Q: The target is a FeoA family protein, with this sequence: MYLASYENDKPCIIENLPDINLLNSLGLRKGSKVSIRSRQFFGGPLVVQIGTRCVAIDKKIAEQIIIKEVH

The starting binder is a nanobody, numbered sequentially along its chain: QVQLQESGGGLVQPGGSLRLSCAASGSISSFWYVGWYRQPPGKQREWVATILNNGQTVYADSVKGRFAISRDNAKNTVYLQMNDLKPEDTAVYYCNALEGKTVSWGQGTQVTVSS

Modelled complex:
């Protein structure tokens, strides 16, 4: 299941992601627990919560991030 | 629900500048984000810029380098500084914000860029 398709406000765990500098600088790694706070309307990015902070992830990059649900 | 009010729109010549304000009825320190959008005449609303709760800013490609979003927590206001304005920037500009799980929208302010 891809991060870009996951429902808002439901936690998930990153299972796989592309090895690119942007994601590394945002602190996204395999095993990170994240949730989608918002999808910016009308073509904007995903706003993703990691702990107490939020980051913006481009939709095309979020389509390459594989997640699993949390029980 | 927080209320948002845009202001600062107007008529400006190409190459000019405007600063839009998005004033909140309450504290903006609890917002997850504040975003700016615009609706050009006869077109659908489109995303322009977002400022996140950690101060990070992101912009649509069409406005990068010309627009700057900022916030002033003491005044509970978010700004959109628009420089080097072009006729294609003509639109009604809206702000929105996420607090908790609730998205609130402003009523919009008209920006017209015309020679």
């Amino acid at each position: 299941m891809y991060l870009a398709s996951y429902e808002n406000d439901k936690p998930c765990i990153i299972e796989n992601l592309p090895d690119i500098n942007l994601l590394n600088s945002l602190g996204l790694r395999k095993g990170s627990k994240v949730s989608i706070r918002s999808r910016q309307f009308f073509g904007g990015p995903l706003v993703v919560q990691i702990g107490t902070r939020c980051v913006a992830i481009d939709k095309k990059i979020a389509e390459q991030i594989i997640i699993k649900e949390v029980h | 629900q927080v209320q948002l009010q845009e202001s600062g729109g107007g008529l400006v010549q190409p190459g000019g500048s405007l600063r839009l304000s998005c004033a909140a009825s309450g504290s903006i320190s609890s917002f997850w984000y504040v975003g700016w959008y615009r609706q050009p005449p006869g077109k659908q609303r489109e995303w322009v810029a977002t400022i996140l709760n950690n101060g990070q800013t992101v912009y649509a490609d069409s406005v990068k380098g010309r627009f700057a979003i900022s916030r002033d927590n003491a005044k509970n206001t978010v700004y959109l500084q628009m420089n080097d304005l072009k006729p294609e920037d003509t639109a009604v500009y809206y702000c929105n914000a996420l607090e908790g799980k609730t998205v609130s929208w402003g009523q919009g302010t008209q920006v017209t860029v015309s020679s």

A: The structures and binding effects discussed here may be plausible, but all are computed rather than measured.

Q: What does Y33F in the binder's CDR1 do?

A: Predicted affinity falls. Y33 hydrogen-bonds to the target's S38 and packs against S38 and Q40. Phenylalanine keeps the ring but lacks the hydroxyl, which may matter beside these polar residues, though the variant has no reliable pose to check.

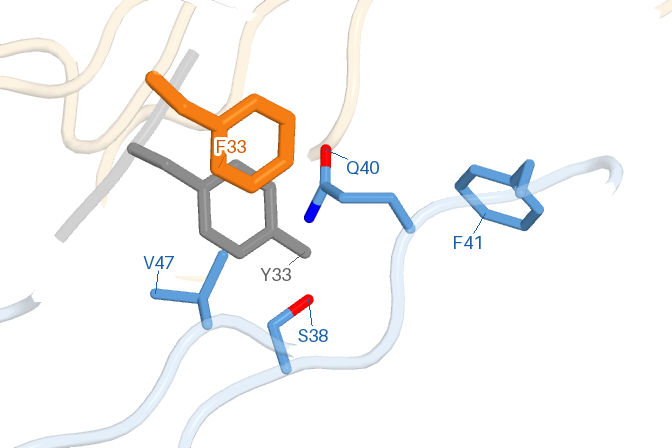
Y33F near the target's S38, Q40, F41 and V47, with the old side chain gray, the new one orange and target residues blue. Throughout, dashed lines are the polar contacts of just the one model drawn; a bond that most other predictions lack is treated as absent in the text.

Q: How about V58L in CDR2?

A: It ranks about the same, so valine stays. V58 rests against the target's A56. Leucine is longer but similarly hydrophobic, and its placement is uncertain.

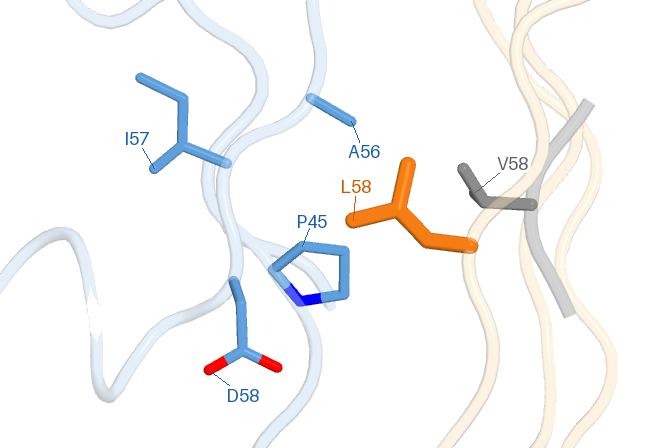
V58L with the target's P45, A56, I57 and D58.

Q: And T50D together with L52S, both in CDR2?

A: The pair is predicted to bind worse. T50 hydrogen-bonds to the target's Q40, while L52 covers V47, V55 and A56, a hydrophobic patch on its strands. Aspartate adds charge and serine removes most of the nonpolar surface. Either could hurt, and no trustworthy pose emerges.

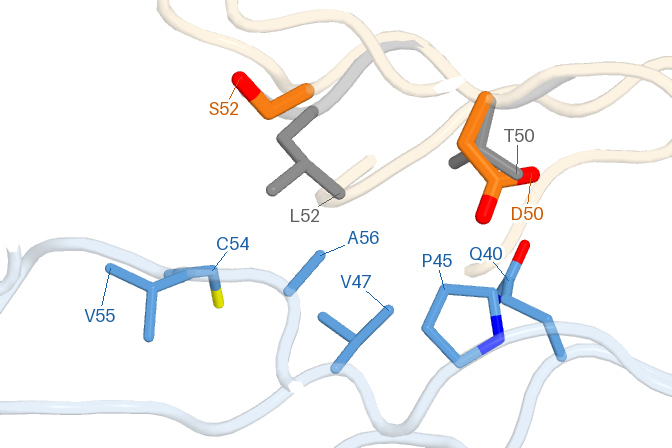
T50D and L52S laid onto the parent's pose, near the target's Q40, V47, V55 and A56.

Q: What happens with L52Y?

A: Computed binding goes down. Tyrosine's rigid, polar-tipped ring may fit the target's V47, V55 and A56 less well than leucine's compact branch, but the model cannot place this variant with confidence.

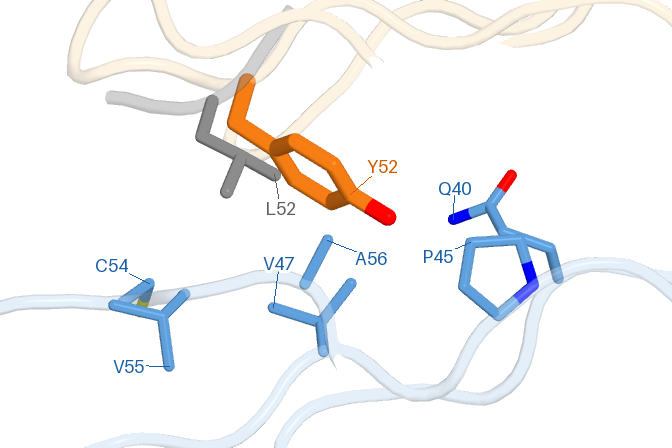
L52Y among the target's V47, C54, V55 and A56.

Q: What about L52K?

A: This variant ranks lower. Lysine would bring a charge to the nonpolar patch that leucine covers, where shedding water is probably costly. Its own contacts are unresolved.

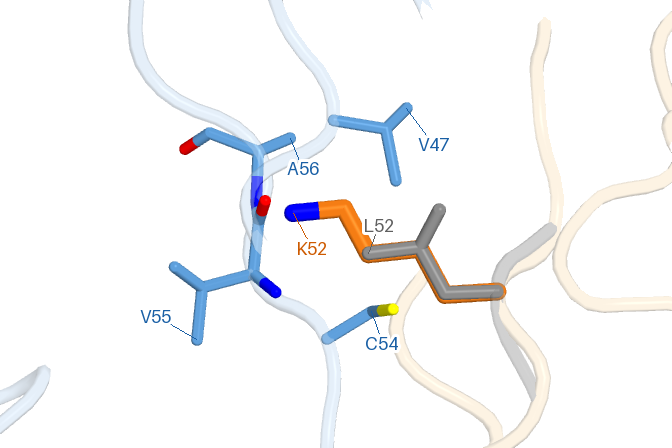
L52K laid onto the parent's pose, beside the target's V47, C54, V55 and A56.

Q: Back in CDR1, what is the effect of W32L?

A: Predicted affinity rises sharply, and the variant becomes the parent sequence. W32 lies against the target's R37, Q49 and C54. Leucine keeps R37 and C54 but trades Q49 for V47, so the smaller side chain may settle better against the hydrophobic patch.

Hydrogen bonds are lost as well: binder Y33 to target S38, binder Y37 to target Q40, and the backbone of binder G100 to target R37. Evidently these are dispensable here, which also casts doubt on the S38 bond as the explanation for Y33F.

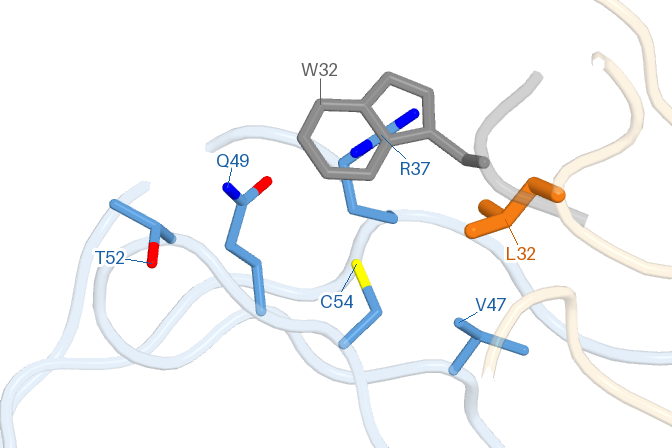
W32L with the target's R37, V47, Q49 and C54.

Q: How does N54F in CDR2 fare?

A: Computed binding hardly moves, and N54 is retained. Asparagine hydrogen-bonds to the backbone of the target's C54, whereas phenylalanine leans on the target's R53. The new packing may offset the lost bond, or neither may matter much.

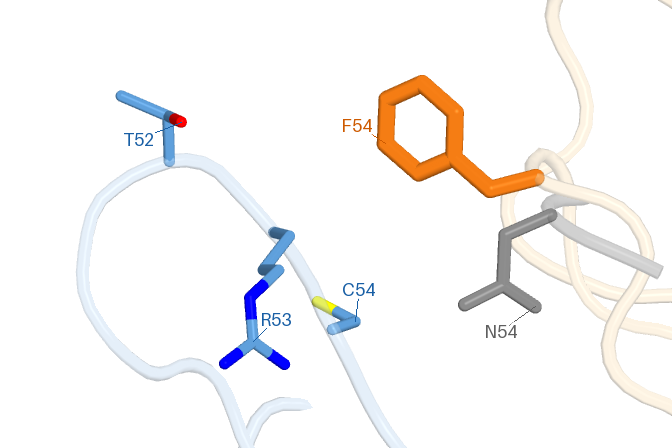
N54F near the target's T52, R53 and C54.

Q: What does L98E do in CDR3?

A: The replacement is computed to be favorable and joins the parent sequence. In the preceding parent, L98 only grazes the target's S38, but glutamate hydrogen-bonds to it. The binder's K101 also gains a bond to the backbone of the target's R37, although this brings their positive charges close. A carboxylate plausibly suits the spot by accepting a hydrogen bond while tempering that repulsion.

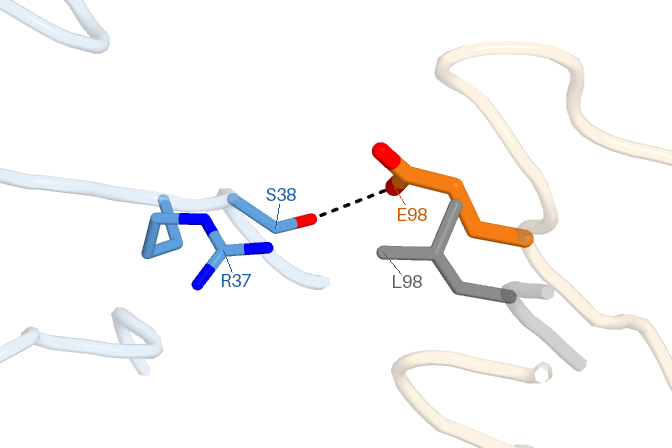
L98E beside the target's R37 and S38.

Q: And E99R, next door?

A: Predicted affinity is essentially unchanged, so E99 stays. Neither side chain touches the target consistently, which may be why reversing the charge is tolerated. The binder's K101 loses its bond to the target's R37 backbone, with no evident cost.

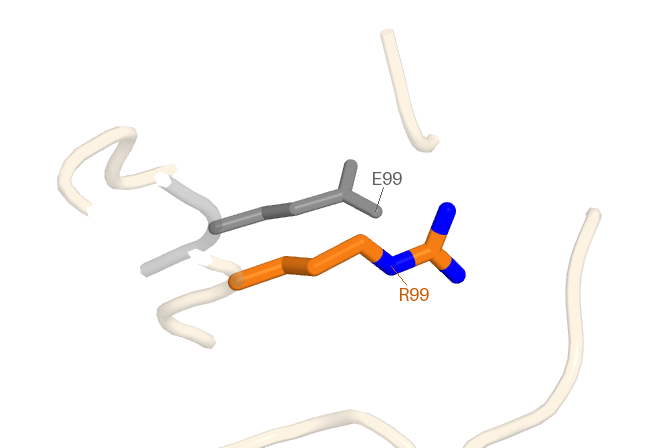
E99R, with no target residue close enough to be drawn.

Q: What comes of combining L52F with E98L?

A: The combination is predicted to bind far worse. It puts a ring where leucine meets the target's V47, V55 and A56, and removes the carboxylate that bonds to the target's S38. There is no dependable pose, and this variant alone cannot apportion the loss.

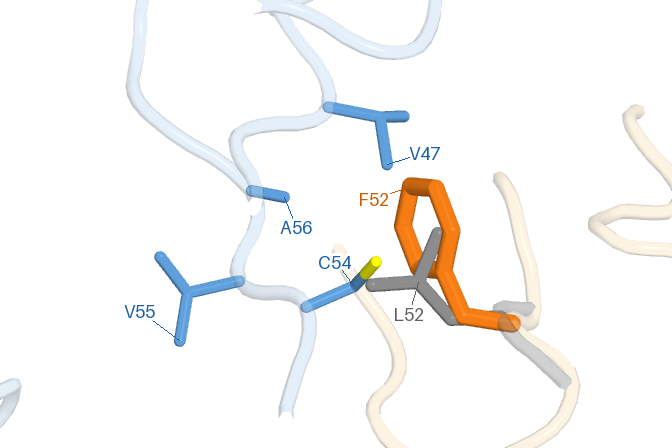
L52F laid onto the parent's pose, with the target's V47, C54, V55 and A56.

Q: How does L52P compare with the parent?

A: It ranks lower. Proline touches the target's C54, V55 and A56 but lets go of V47. The binder's Y33 now packs against the target's V47, and its Q56 against the target's L26. However, binder W47 loses its backbone hydrogen bond with target F42, binder W105 leaves F42, and binder K101 loses its bond to target R37. The short, constrained residue seems to shift the wider interface.

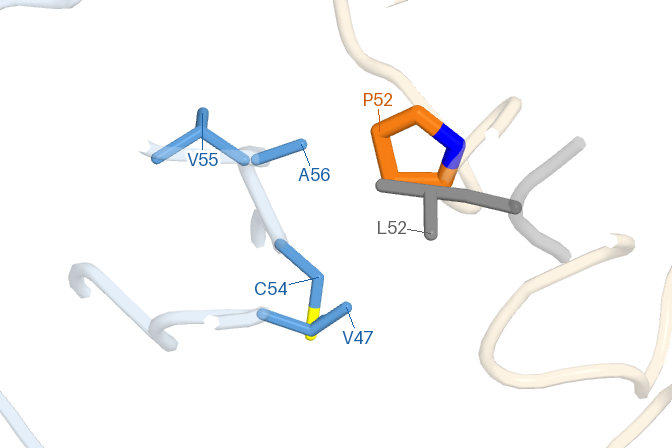
L52P against the target's V47, C54, V55 and A56.

Q: What about N53G in CDR2 with E98K in CDR3?

A: Computed binding goes down. Binder position 53 has no persistent target contact before or after. K98 bonds to the backbone of the target's R37 in place of glutamate's bond to S38, and the binder's K101 loses its hold on R37. Placing a positive charge beside arginine is a likely cause, though the two replacements are not separated here.

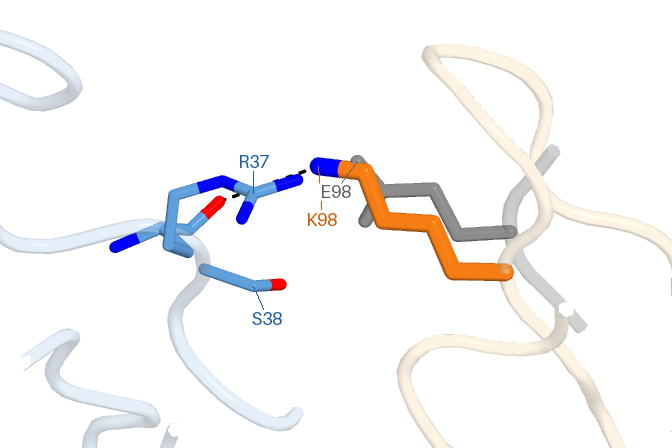
E98K near the target's R37 and S38.

Q: What happens with E98Q?

A: Predicted affinity falls steeply. Glutamine has nearly glutamate's shape, yet makes no lasting contact with the target. The binder's Y37 regains its bond to the target's Q40, but the backbone bond between binder W47 and target F42 goes, as does that from binder K101 to target R37. This suggests that negative charge at position 98 matters beyond simple polarity.

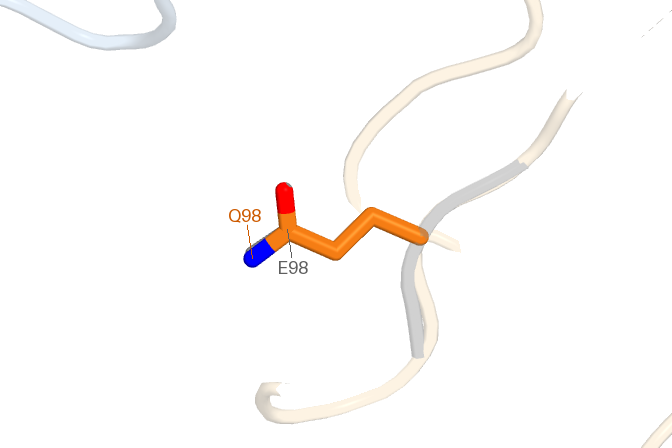
E98Q with the old binder laid onto the new pose, and no target residue close enough to be drawn.

Q: And L52F by itself?

A: It is computed to be strongly unfavorable. Phenylalanine keeps the target's V47 and A56 but misses V55. The binder's Y33 also comes away from the target's S38, and its K101 loses the bond to R37. Hydrophobicity alone appears insufficient without leucine's shape, and this replacement could account for much of the loss in the earlier pairing with E98L.

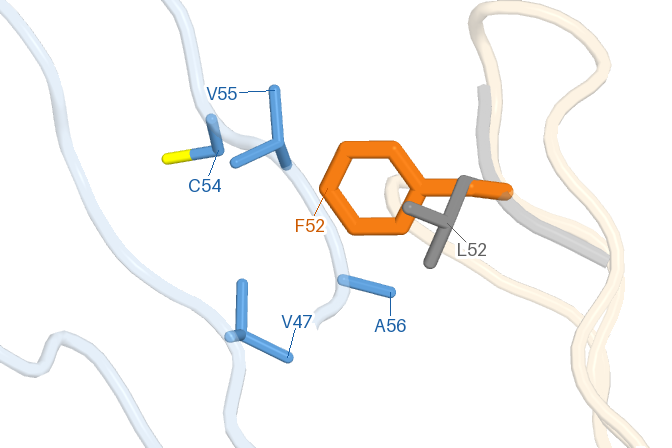
L52F with the old binder laid onto the new pose, near the target's V47, C54, V55 and A56.

Q: What do N53G and N54S do together?

A: The variant is predicted to bind better, and both replacements enter the parent sequence. G53, like N53, has no stable target contact, and S54 merely brushes the target's C54, whose backbone N54 hydrogen-bonds to. The contacts do not explain the gain. Smaller residues might let CDR2 turn more easily, but neither can be credited alone.

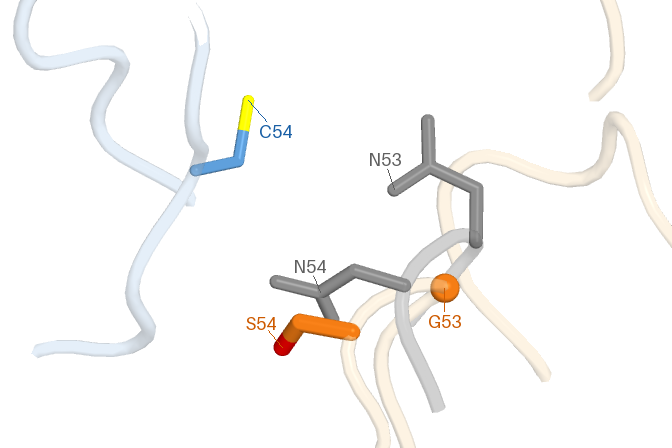
N53G and N54S near the target's C54.

Q: What is the result of T50E?

A: It ranks far lower. Threonine both touches and hydrogen-bonds to the target's Q40. Glutamate packs against the target's Q40 and P45 without that bond, and the binder's Y33 bonds to Q40 instead. A partly buried, unpaired charge may be the cost, which would also fit the earlier variant containing T50D.

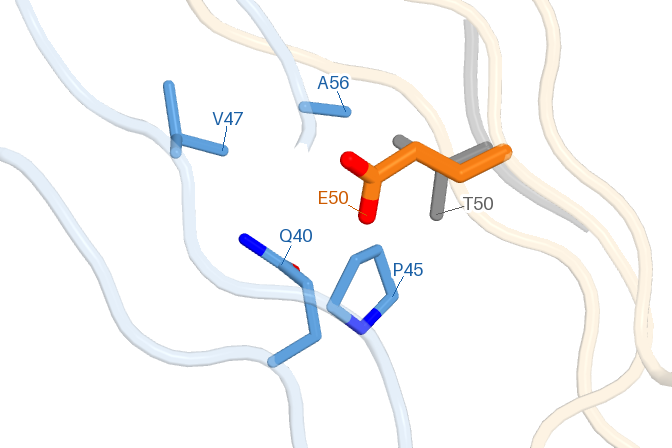
T50E among the target's Q40, P45, V47 and A56.

Q: Which design ranks highest overall?

A: The one carrying W32L, N53G, N54S and L98E, which is predicted to bind far better than the start and has a confidently modelled interface: QVQLQESGGGLVQPGGSLRLSCAASGSISSFLYVGWYRQPPGKQREWVATILGSGQTVYADSVKGRFAISRDNAKNTVYLQMNDLKPEDTAVYYCNAEEGKTVSWGQGTQVTVSS

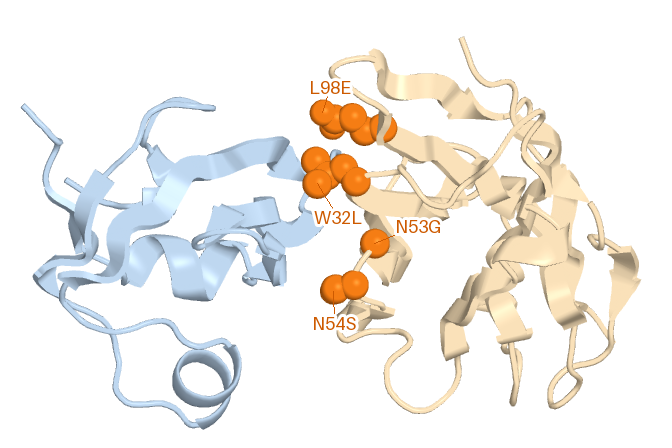
The whole final complex, with the target pale blue, the binder pale orange and the side chains that differ from the start as orange spheres.

Q: What does this target want from a binder?

A: The predictions favor compact, branched hydrophobic side chains over the target's V47, C54, V55 and A56, supplied by the binder's L32 and L52, with V58 alongside and Q56 bonding to the A56 backbone. Leucine ranks well above tryptophan at 32 and above every alternative tried at 52.

The target's polar residues are best met by threonine at binder position 50 for Q40, tyrosine at 33 against S38 and Q40, and glutamate at 98 for S38, near R37. In the final model the binder's K101 also forms a salt bridge with the target's D9.

The target's loop from F41 to G44 is held by the binder's Y37, R45, W47, V103 and W105, through largely aromatic packing and hydrogen bonds to its backbone. These positions are never varied, so their importance is inferred from structure alone.

Glycine and serine are favored as a pair at binder positions 53 and 54, while 58 and 99 tolerate the replacements tried. The predictions argue against rings or lysine at 52, acidic residues at 50, removing the hydroxyl at 33, and giving up the negative charge at 98.